# Fitting a minibinder to an LVIVD repeat-containing protein

A tyrosine lies among the strands of this binding site, offering its aromatic ring alongside nonpolar and charged side chains. The target is an LVIVD repeat-containing protein from Cytophagales, possibly a single domain of it.

Target sequence: MTRLFPSLLLLFSCLLLDGCKHYAPPPPPTTGATYRPVYATYATVRSVQTLAPQPLKNVGKIYVKDNYLFINEVGSGIHIVDNRDPANPVRLSFVSIPGNHELAVKDSILYADNTLDLVALNIANPRSIRVMKRIENAFPYPAFPQFTNVRFECADPDRGVVVRWEKSDVKNPQCYR

Starting minibinder: MYKVIDIDGKVKILSKEEVEKLVESLKSKSPDDMYVVETENGDTFILTKNGIIFFNKNAEKFSKLL

In silico complex, binder last:
């Protein structure tokens, strides 16, 4: 009584073929708003500038150096404040850094995110802040809305940097989150 | 493994041992030389001549400001 094992080999083959079939992603959401990316040029996003003082609105991380405060404005840059008299702080300037959410300081150098890039600022003189160095593309391209359960027009890095997401009637959106 | 980005934006994947060698080599280089290192957990480090700087986790910046 010789039993053939061709059925066992066929079963292994079927299991391997079934493994290859597992990827049908879930259907995209059919309800809720659709979104379109709004682009700025890479040059615009990478423009780090010292501006006149701006109002504090959505304050993030704060660094204290001597009598100065370096205050993140979430998504926008860093307020520079002379706090020699804490009862009467003086806003000196605002360093515009598009997409800035974090800062870290070592040896009078402030490191900040600038959307895609890391920038290093010399803060030794808080009244004259300079960009010392830039590492381009240190962070992922912002290809996704910050919210979920949405369909959206897929971002195209060749068109620029996505700086916001706009509710829109997108025809046949190909991306979802 | 570690994703390492140099000042020219070039990306390499390095082992822990290779990153440690990179840190040591930076001590003899220009102060302008630095690297961004991203871990699998989304931690970001900046390697400089004068030490390692811990930057916040990248993943949190993409999921929403908390």
């Amino acid at each position: 009584m010789t039993r053939l094992f061709p059925s066992l080999l066929l079963l292994f083959s079927c299991l391997l073929l079934d493994g290859c079939k597992h990827y049908a992603p879930p259907p995209p959401p059919t309800t809720g708003a659709t979104y379109r990316p709004v682009y700025a040029t890479y040059a615009t996003v990478r423009s780090v500038q010292t501006l006149a003082p701006q109002p504090l609105k959505n304050v993030g991380k704060i660094y204290v150096k001597d009598n100065y405060l370096f205050i993140n404005e979430v998504g926008s840059g860093i307020h520079i404040v002379d706090n020699r008299d804490p009862a009467n702080p003086v806003r000196l300037s605002f360093v515009s850094i598009p997409g800035n959410h974090e800062l870290a300081v070592k040896d009078s150098i402030l490191y900040a995110d600038n959307t895609l890039d890391l920038v290093a600022l010399n803060i030794a003189n808080p009244r004259s802040i300079r960009v010392m160095k830039r590492i381009e593309n240190a962070f992922p391209y912002p290809a996704f809305p910050q919210f979920t359960n949405v369909r959206f027009e897929c971002a195209d890095p060749d068109r620029g940097v996505v700086v916001r997401w706009e509710k829109s009637d997108v025809k046949n959106p190909q991306c979802y989150r | 493994m570690y994703k390492v980005i140099d000042i020219d934006g070039k990306v390499k994947i390095l082992s822990k041992e290779e990153v440690e060698k990179l840190v040591e080599s930076l001590k003899s280089k220009s102060p302008d030389d630095m690297y961004v290192v991203e871990t699998e957990n989304g931690d970001t480090f900046i390697l400089t001549k004068n030490g390692i700087i811990f930057f916040n986790k990248n993943a949190e910046k993409f999921s929403k400001l908390l």

All structures and outcomes here are computed rather than measured, and real binding may differ.

The tyrosine is target Y111, touched at the start by binder I46, I53 and F55. Binder I5, M34 and V36 meet target I135. Each variant mutates the template, meaning the best design so far, and mutated positions always belong to the binder.

## The strands and loops around target Y111 and I135

Problem: What would you expect from changing I to M at position 5?

Solution: Expect roughly unchanged binding, so the template stays. In the binder's first strand, I5 rests against target I135 and A138. Methionine keeps both and reaches target N137, while binder N56 gains a backbone hydrogen bond to target E102. Either nonpolar side chain seems adequate.

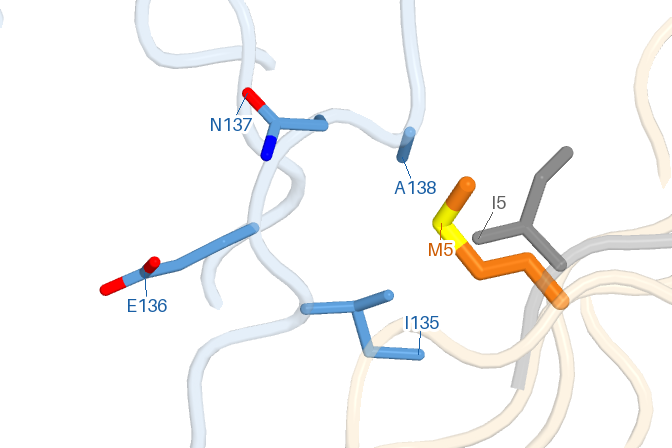
I to M at position 5 beside target I135, N137 and A138, with the old side chain gray, the new one orange and target residues blue. The close-ups each come from a single predicted structure, whose polar contacts are dashed; the text follows the consensus of the predictions, so the two can differ.

Problem: In what direction, if any, would I to A at position 46, with N to Q at position 56, move binding?

Solution: Downward, in the prediction. I46, in the binder's fourth strand, lies against target Y111 and L118, while binder loop residue N56 only grazes target E102. The variant cannot be placed reliably on the target. Alanine may leave a hydrophobic gap, but either mutation could be responsible.

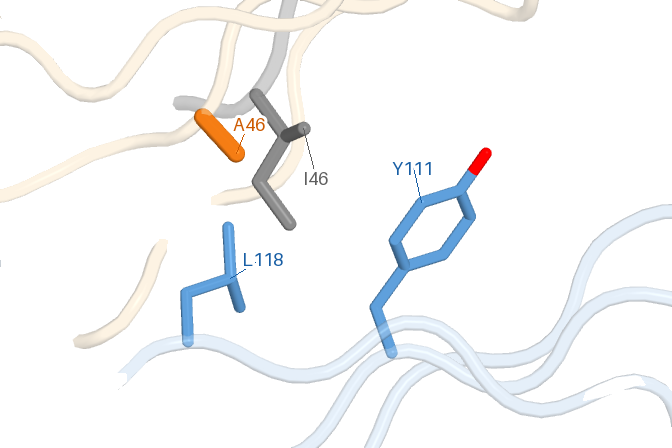
I to A at position 46, with target Y111 and L118.

Problem: Quick check on Y to F at position 35: gain, loss, or wash?

Solution: A predicted wash. Y35, in the binder's third strand, just brushes target I135, and phenylalanine makes no consistent contact, so the hydroxyl appears dispensable. Backbone hydrogen bonds form from binder D32 to target K133 and from binder N50 to target K106, without evident benefit.

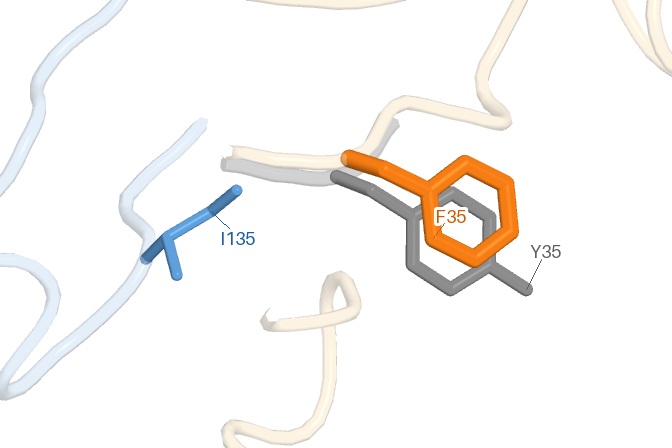
Y to F at position 35, with target I135.

Problem: What would you expect if M to Q at position 34 were applied?

Solution: Expect weaker binding, likely. Binder M34 reaches from a loop to target K133 and I135, whereas the glutamine variant has no dependable placement. Glutamine is similar in length but polar, which suggests that the isoleucine and the lysine's hydrocarbon stem prefer a nonpolar partner.

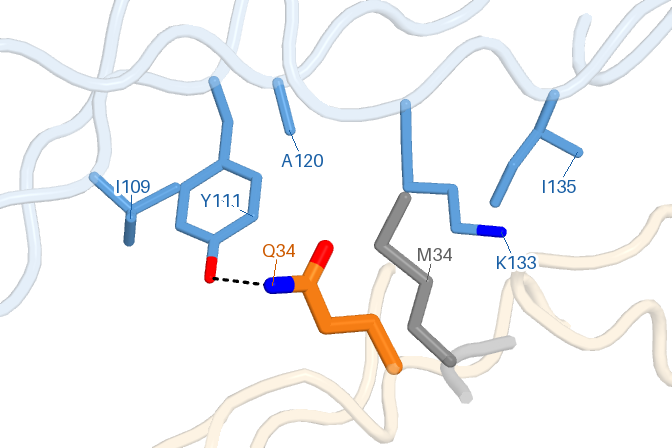
M to Q at position 34, with target Y111, A120, K133 and I135.

Problem: Which way, if any, would N to L at position 50 move binding?

Solution: Predicted binding stays put. Binder loop residue N50 skims target K106 and D107, and leucine settles against both. The binder shifts, bringing its M34 to target A120, its K57 to target D113 and its N56 into a backbone hydrogen bond with target E102. Added contacts evidently need not improve a design.

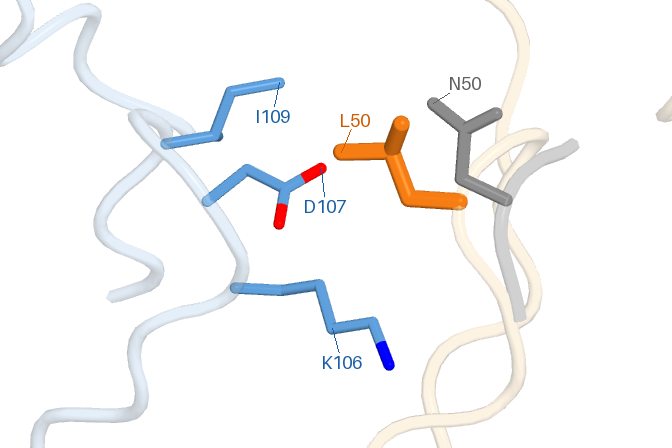
N to L at position 50, with target K106, D107 and I109.

Problem: Is D to N at position 32 a gain, a loss, or a wash?

Solution: A wash, as modelled. Binder loop residue D32 hardly meets target K133, while asparagine lies against it and makes a backbone hydrogen bond. Binder F55 meanwhile loses target A104. Closer contact may be offset by that loss, or by removing a negative charge near the lysine.

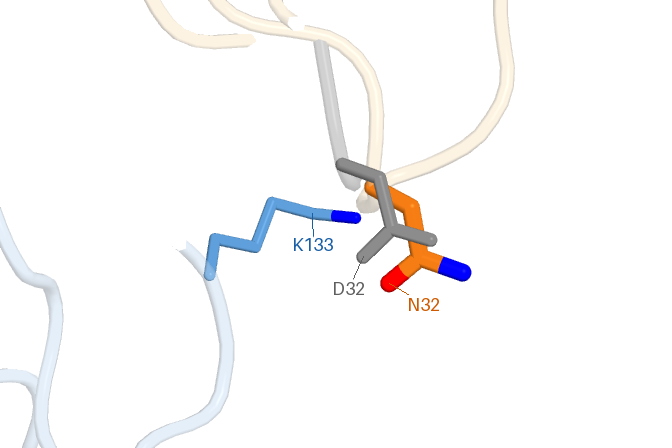
D to N at position 32, with target K133.

## The binder's last strand and tail

Problem: What would you expect from N to I at position 56?

Solution: Expect weaker binding. Binder N56 makes only glancing contact with target E102, yet with isoleucine the complex becomes uncertain. So light a contact does not explain the result. A branched, nonpolar side chain may suit neither the loop's shape nor its acidic neighbour.

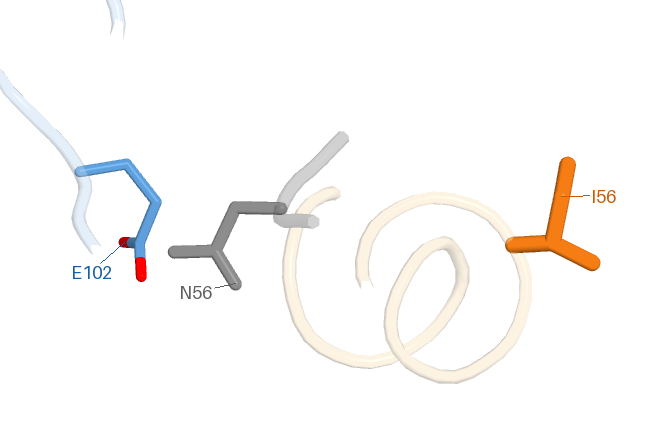
N to I at position 56 near target E102, with the variant overlaid on the earlier design's pose.

Problem: In what direction, if any, would I to M at position 53, with N to H at position 56, move binding?

Solution: Downward, by prediction. I53, in the binder's fifth strand, contacts target K106 and Y111, and binder N56 brushes target E102. The variant finds no reliable arrangement. Every replacement of N56 has accompanied a setback, casting suspicion on histidine without clearing methionine.

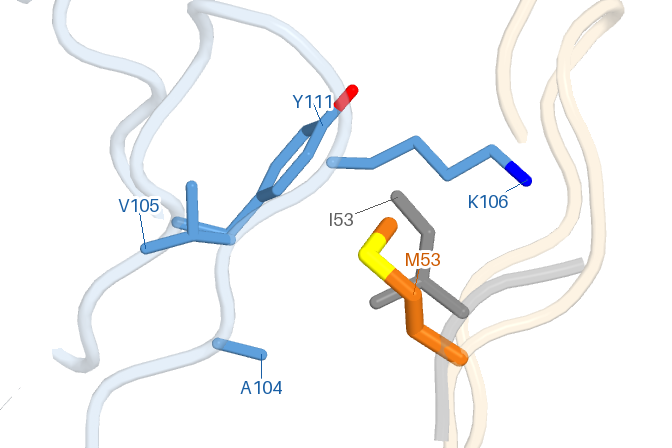
I to M at position 53, with target A104, K106 and Y111.

Problem: Quick check on I to L at position 53, with N to R at position 58: gain, loss, or wash?

Solution: A predicted gain, and this variant replaces the starting design as the template. Leucine keeps target K106 and Y111 and adds A104. Loop position 58 has no lasting target contact before or after. The binder shifts: its N50 hydrogen-bonds to target D107, its N56 makes a backbone hydrogen bond to target E102, and its K57 meets target D113. Leucine's shape may fit better, but the two mutations' effects cannot be separated.

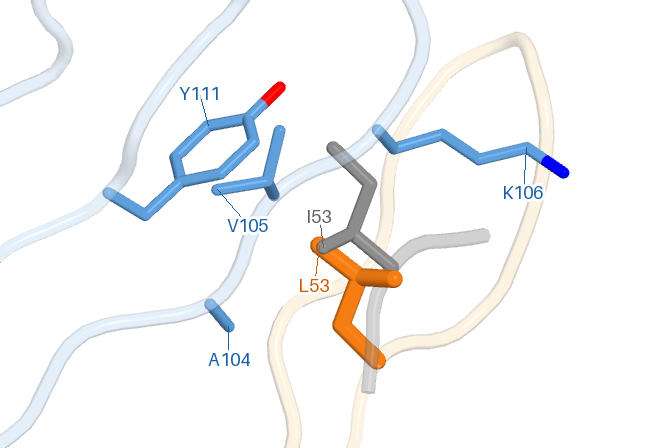
I to L at position 53, with target A104, K106 and Y111.

Problem: What would you expect if F to Y at position 62 were applied to this template?

Solution: Expect much weaker binding. In the template, F62 of the binder's tail nestles among target A143, F144, F152, C175 and R177. With tyrosine, no trustworthy placement emerges. The only addition is a hydroxyl, which may lack room or a hydrogen-bond partner in these largely nonpolar surroundings.

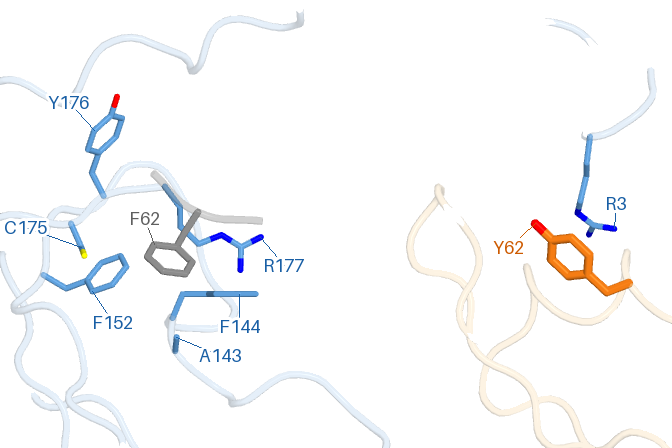
F to Y at position 62 near target A143, F144, F152, C175 and R177, with the variant overlaid on the earlier design's pose.

Problem: Which way, if any, would K to S at position 57 move binding?

Solution: Downward, as computed. Binder loop residue K57 lies against target D113 and F139 and forms a salt bridge with the aspartate. Serine holds neither contact. Lysine probably contributes both a complementary charge and a long stem to lay against the ring.

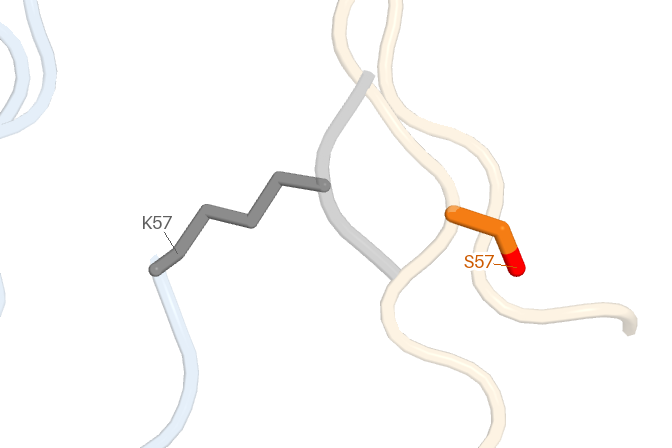
K to S at position 57, with the old binder overlaid on the new pose.

Problem: Is F to R at position 55 a gain, a loss, or a wash?

Solution: A large predicted loss. From its loop, binder F55 touches target E102, L103, A104, Y111, A112, D113, L118 and F139. The arginine variant cannot be positioned with confidence. Despite the nearby acids, this pocket appears to favor a hydrophobic ring, perhaps because burying a charge is costly.

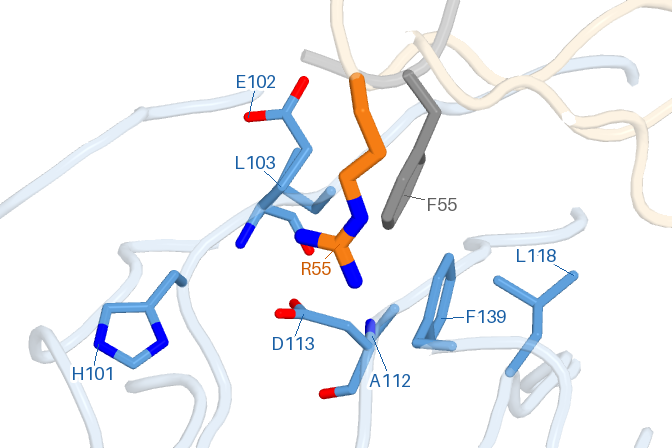
F to R at position 55 near target E102, L103, D113, L118 and F139, with the variant overlaid on the earlier design's pose.

Problem: What would you expect from E to S at position 60?

Solution: Expect about the same binding, leaving the template as it is. E60, in the binder's tail, touches target F144 and forms a salt bridge with target R177. Serine retains only the F144 contact, so this charge pair seems to contribute little.

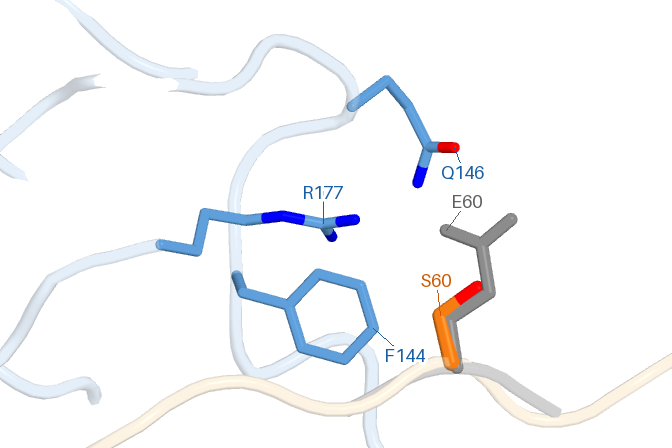
E to S at position 60, with target F144, Q146 and R177.

## The patch around target L118 and K133

Problem: In what direction, if any, would D to E at position 32, with M to V at position 34, move binding?

Solution: No direction is predicted, and neither mutation is kept. Binder M34 now spans target Y111, L118, A120, K133 and I135, of which the shorter valine reaches only Y111. Glutamate keeps aspartate's contact with target K133 and adds target M132. Binder D33 gains a salt bridge to target K133, and binder N50 a backbone hydrogen bond to target K106. These additions may balance the lost packing.

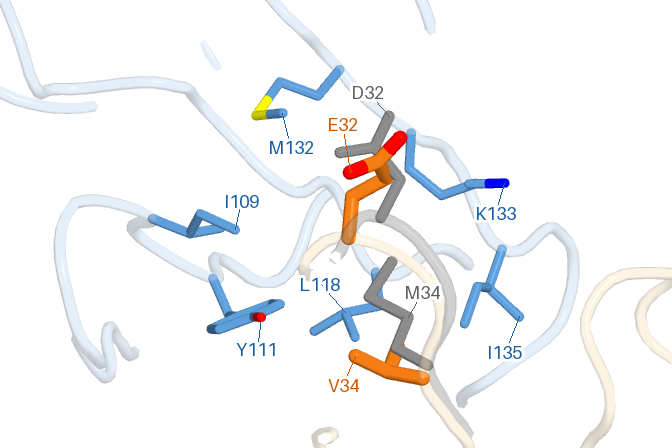
M to V at position 34 and D to E at position 32 near target Y111, M132 and K133, with the old binder overlaid on the new pose.

Problem: Quick check on V to I at position 36, with T to I at position 44: gain, loss, or wash?

Solution: A modelled loss. In the binder's third strand, isoleucine at 36 keeps valine's contacts with target L118 and A138 and adds I135. In the fourth, isoleucine at 44 presses on target F139, which threonine only grazed. These contacts do not explain the decline, though crowding by either larger side chain is possible.

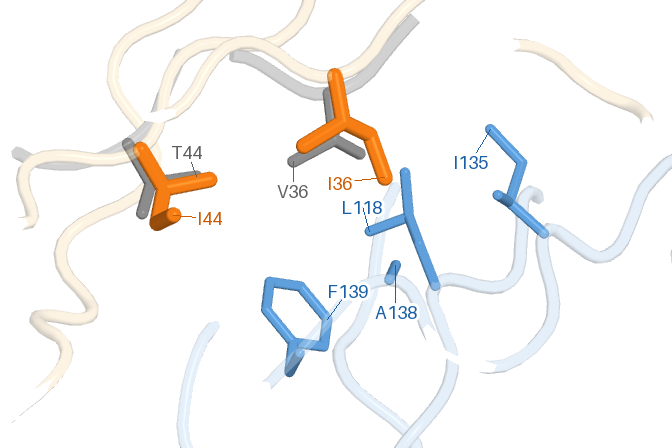
V to I at position 36 and T to I at position 44, with target L118, I135, A138 and F139.

Problem: What would you expect if M to F at position 34 were applied?

Solution: Expect stronger binding, probably, and the mutation joins the template. Phenylalanine meets the same target residues as methionine: Y111, L118, A120, K133 and I135. A broad, rigid ring may fill this patch more snugly than a flexible chain. A nonpolar preference also fits glutamine's setback and the tolerance of the valine-containing variant.

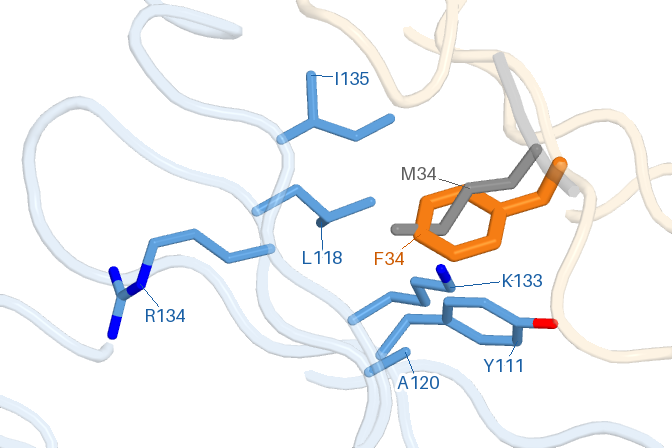
M to F at position 34, with target Y111, L118, A120, K133 and I135.

Problem: Which way, if any, would I to L at position 7 move binding?

Solution: Upward, in the prediction, and the mutation is kept. In the template, binder loop residue I7 touches target I135, while leucine reaches target K133 too. Binder D32 and D33 both gain salt bridges to that lysine, and D32 meets target M132, although binder F55 loses target Y111. Leucine's different branching may help the neighbouring loop settle around the lysine.

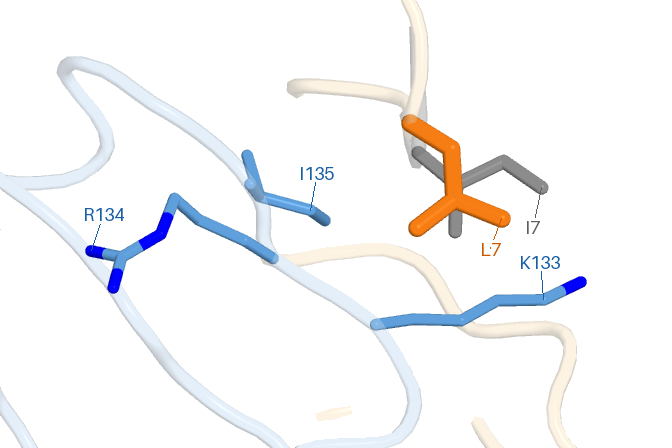
I to L at position 7, with target K133, R134 and I135.

## The whole interface

The best design combines I to L at position 7, M to F at position 34, I to L at position 53 and N to R at position 58. It is predicted to bind far better than the start, and its interface is modelled with confidence.

Final sequence: MYKVIDLDGKVKILSKEEVEKLVESLKSKSPDDFYVVETENGDTFILTKNGILFFNKRAEKFSKLL

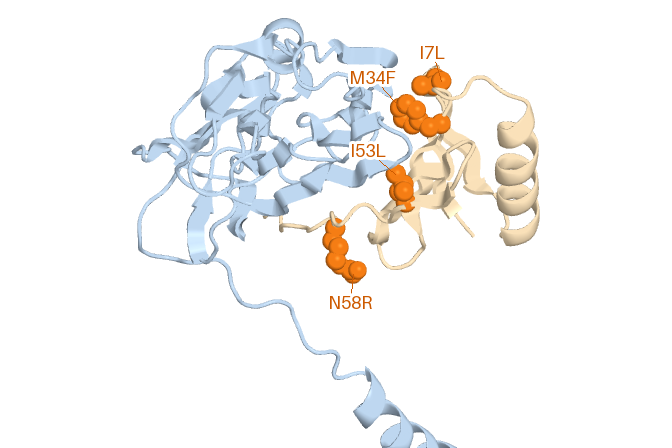
The final complex, with the target pale blue, the binder pale orange and side chains that differ from the start as orange spheres.

The predictions favor phenylalanine at three binder positions: 34 against target Y111, L118 and I135, 55 beside target L103, L118 and F139, and 62 against target A143 and F144. Aliphatic residues at binder positions 5, 7, 36, 46 and 53 complete the nonpolar surface. Leucine is preferred to isoleucine at 7, and possibly at 53, where it arrives together with arginine at 58.

Among the binder's polar residues, the predictions favor keeping N56 beside target E102 and K57 paired with target D113. Acids at 32 and 33 pair with target K133 in the best design, though their separate value is unproven, and the salt bridge from position 60 appears optional.

The changes to avoid most, by these predictions, are arginine at 55 and tyrosine at 62. Glutamine at 34, isoleucine at 56, serine at 57 and isoleucines at 36 and 44 together are also expected to weaken binding.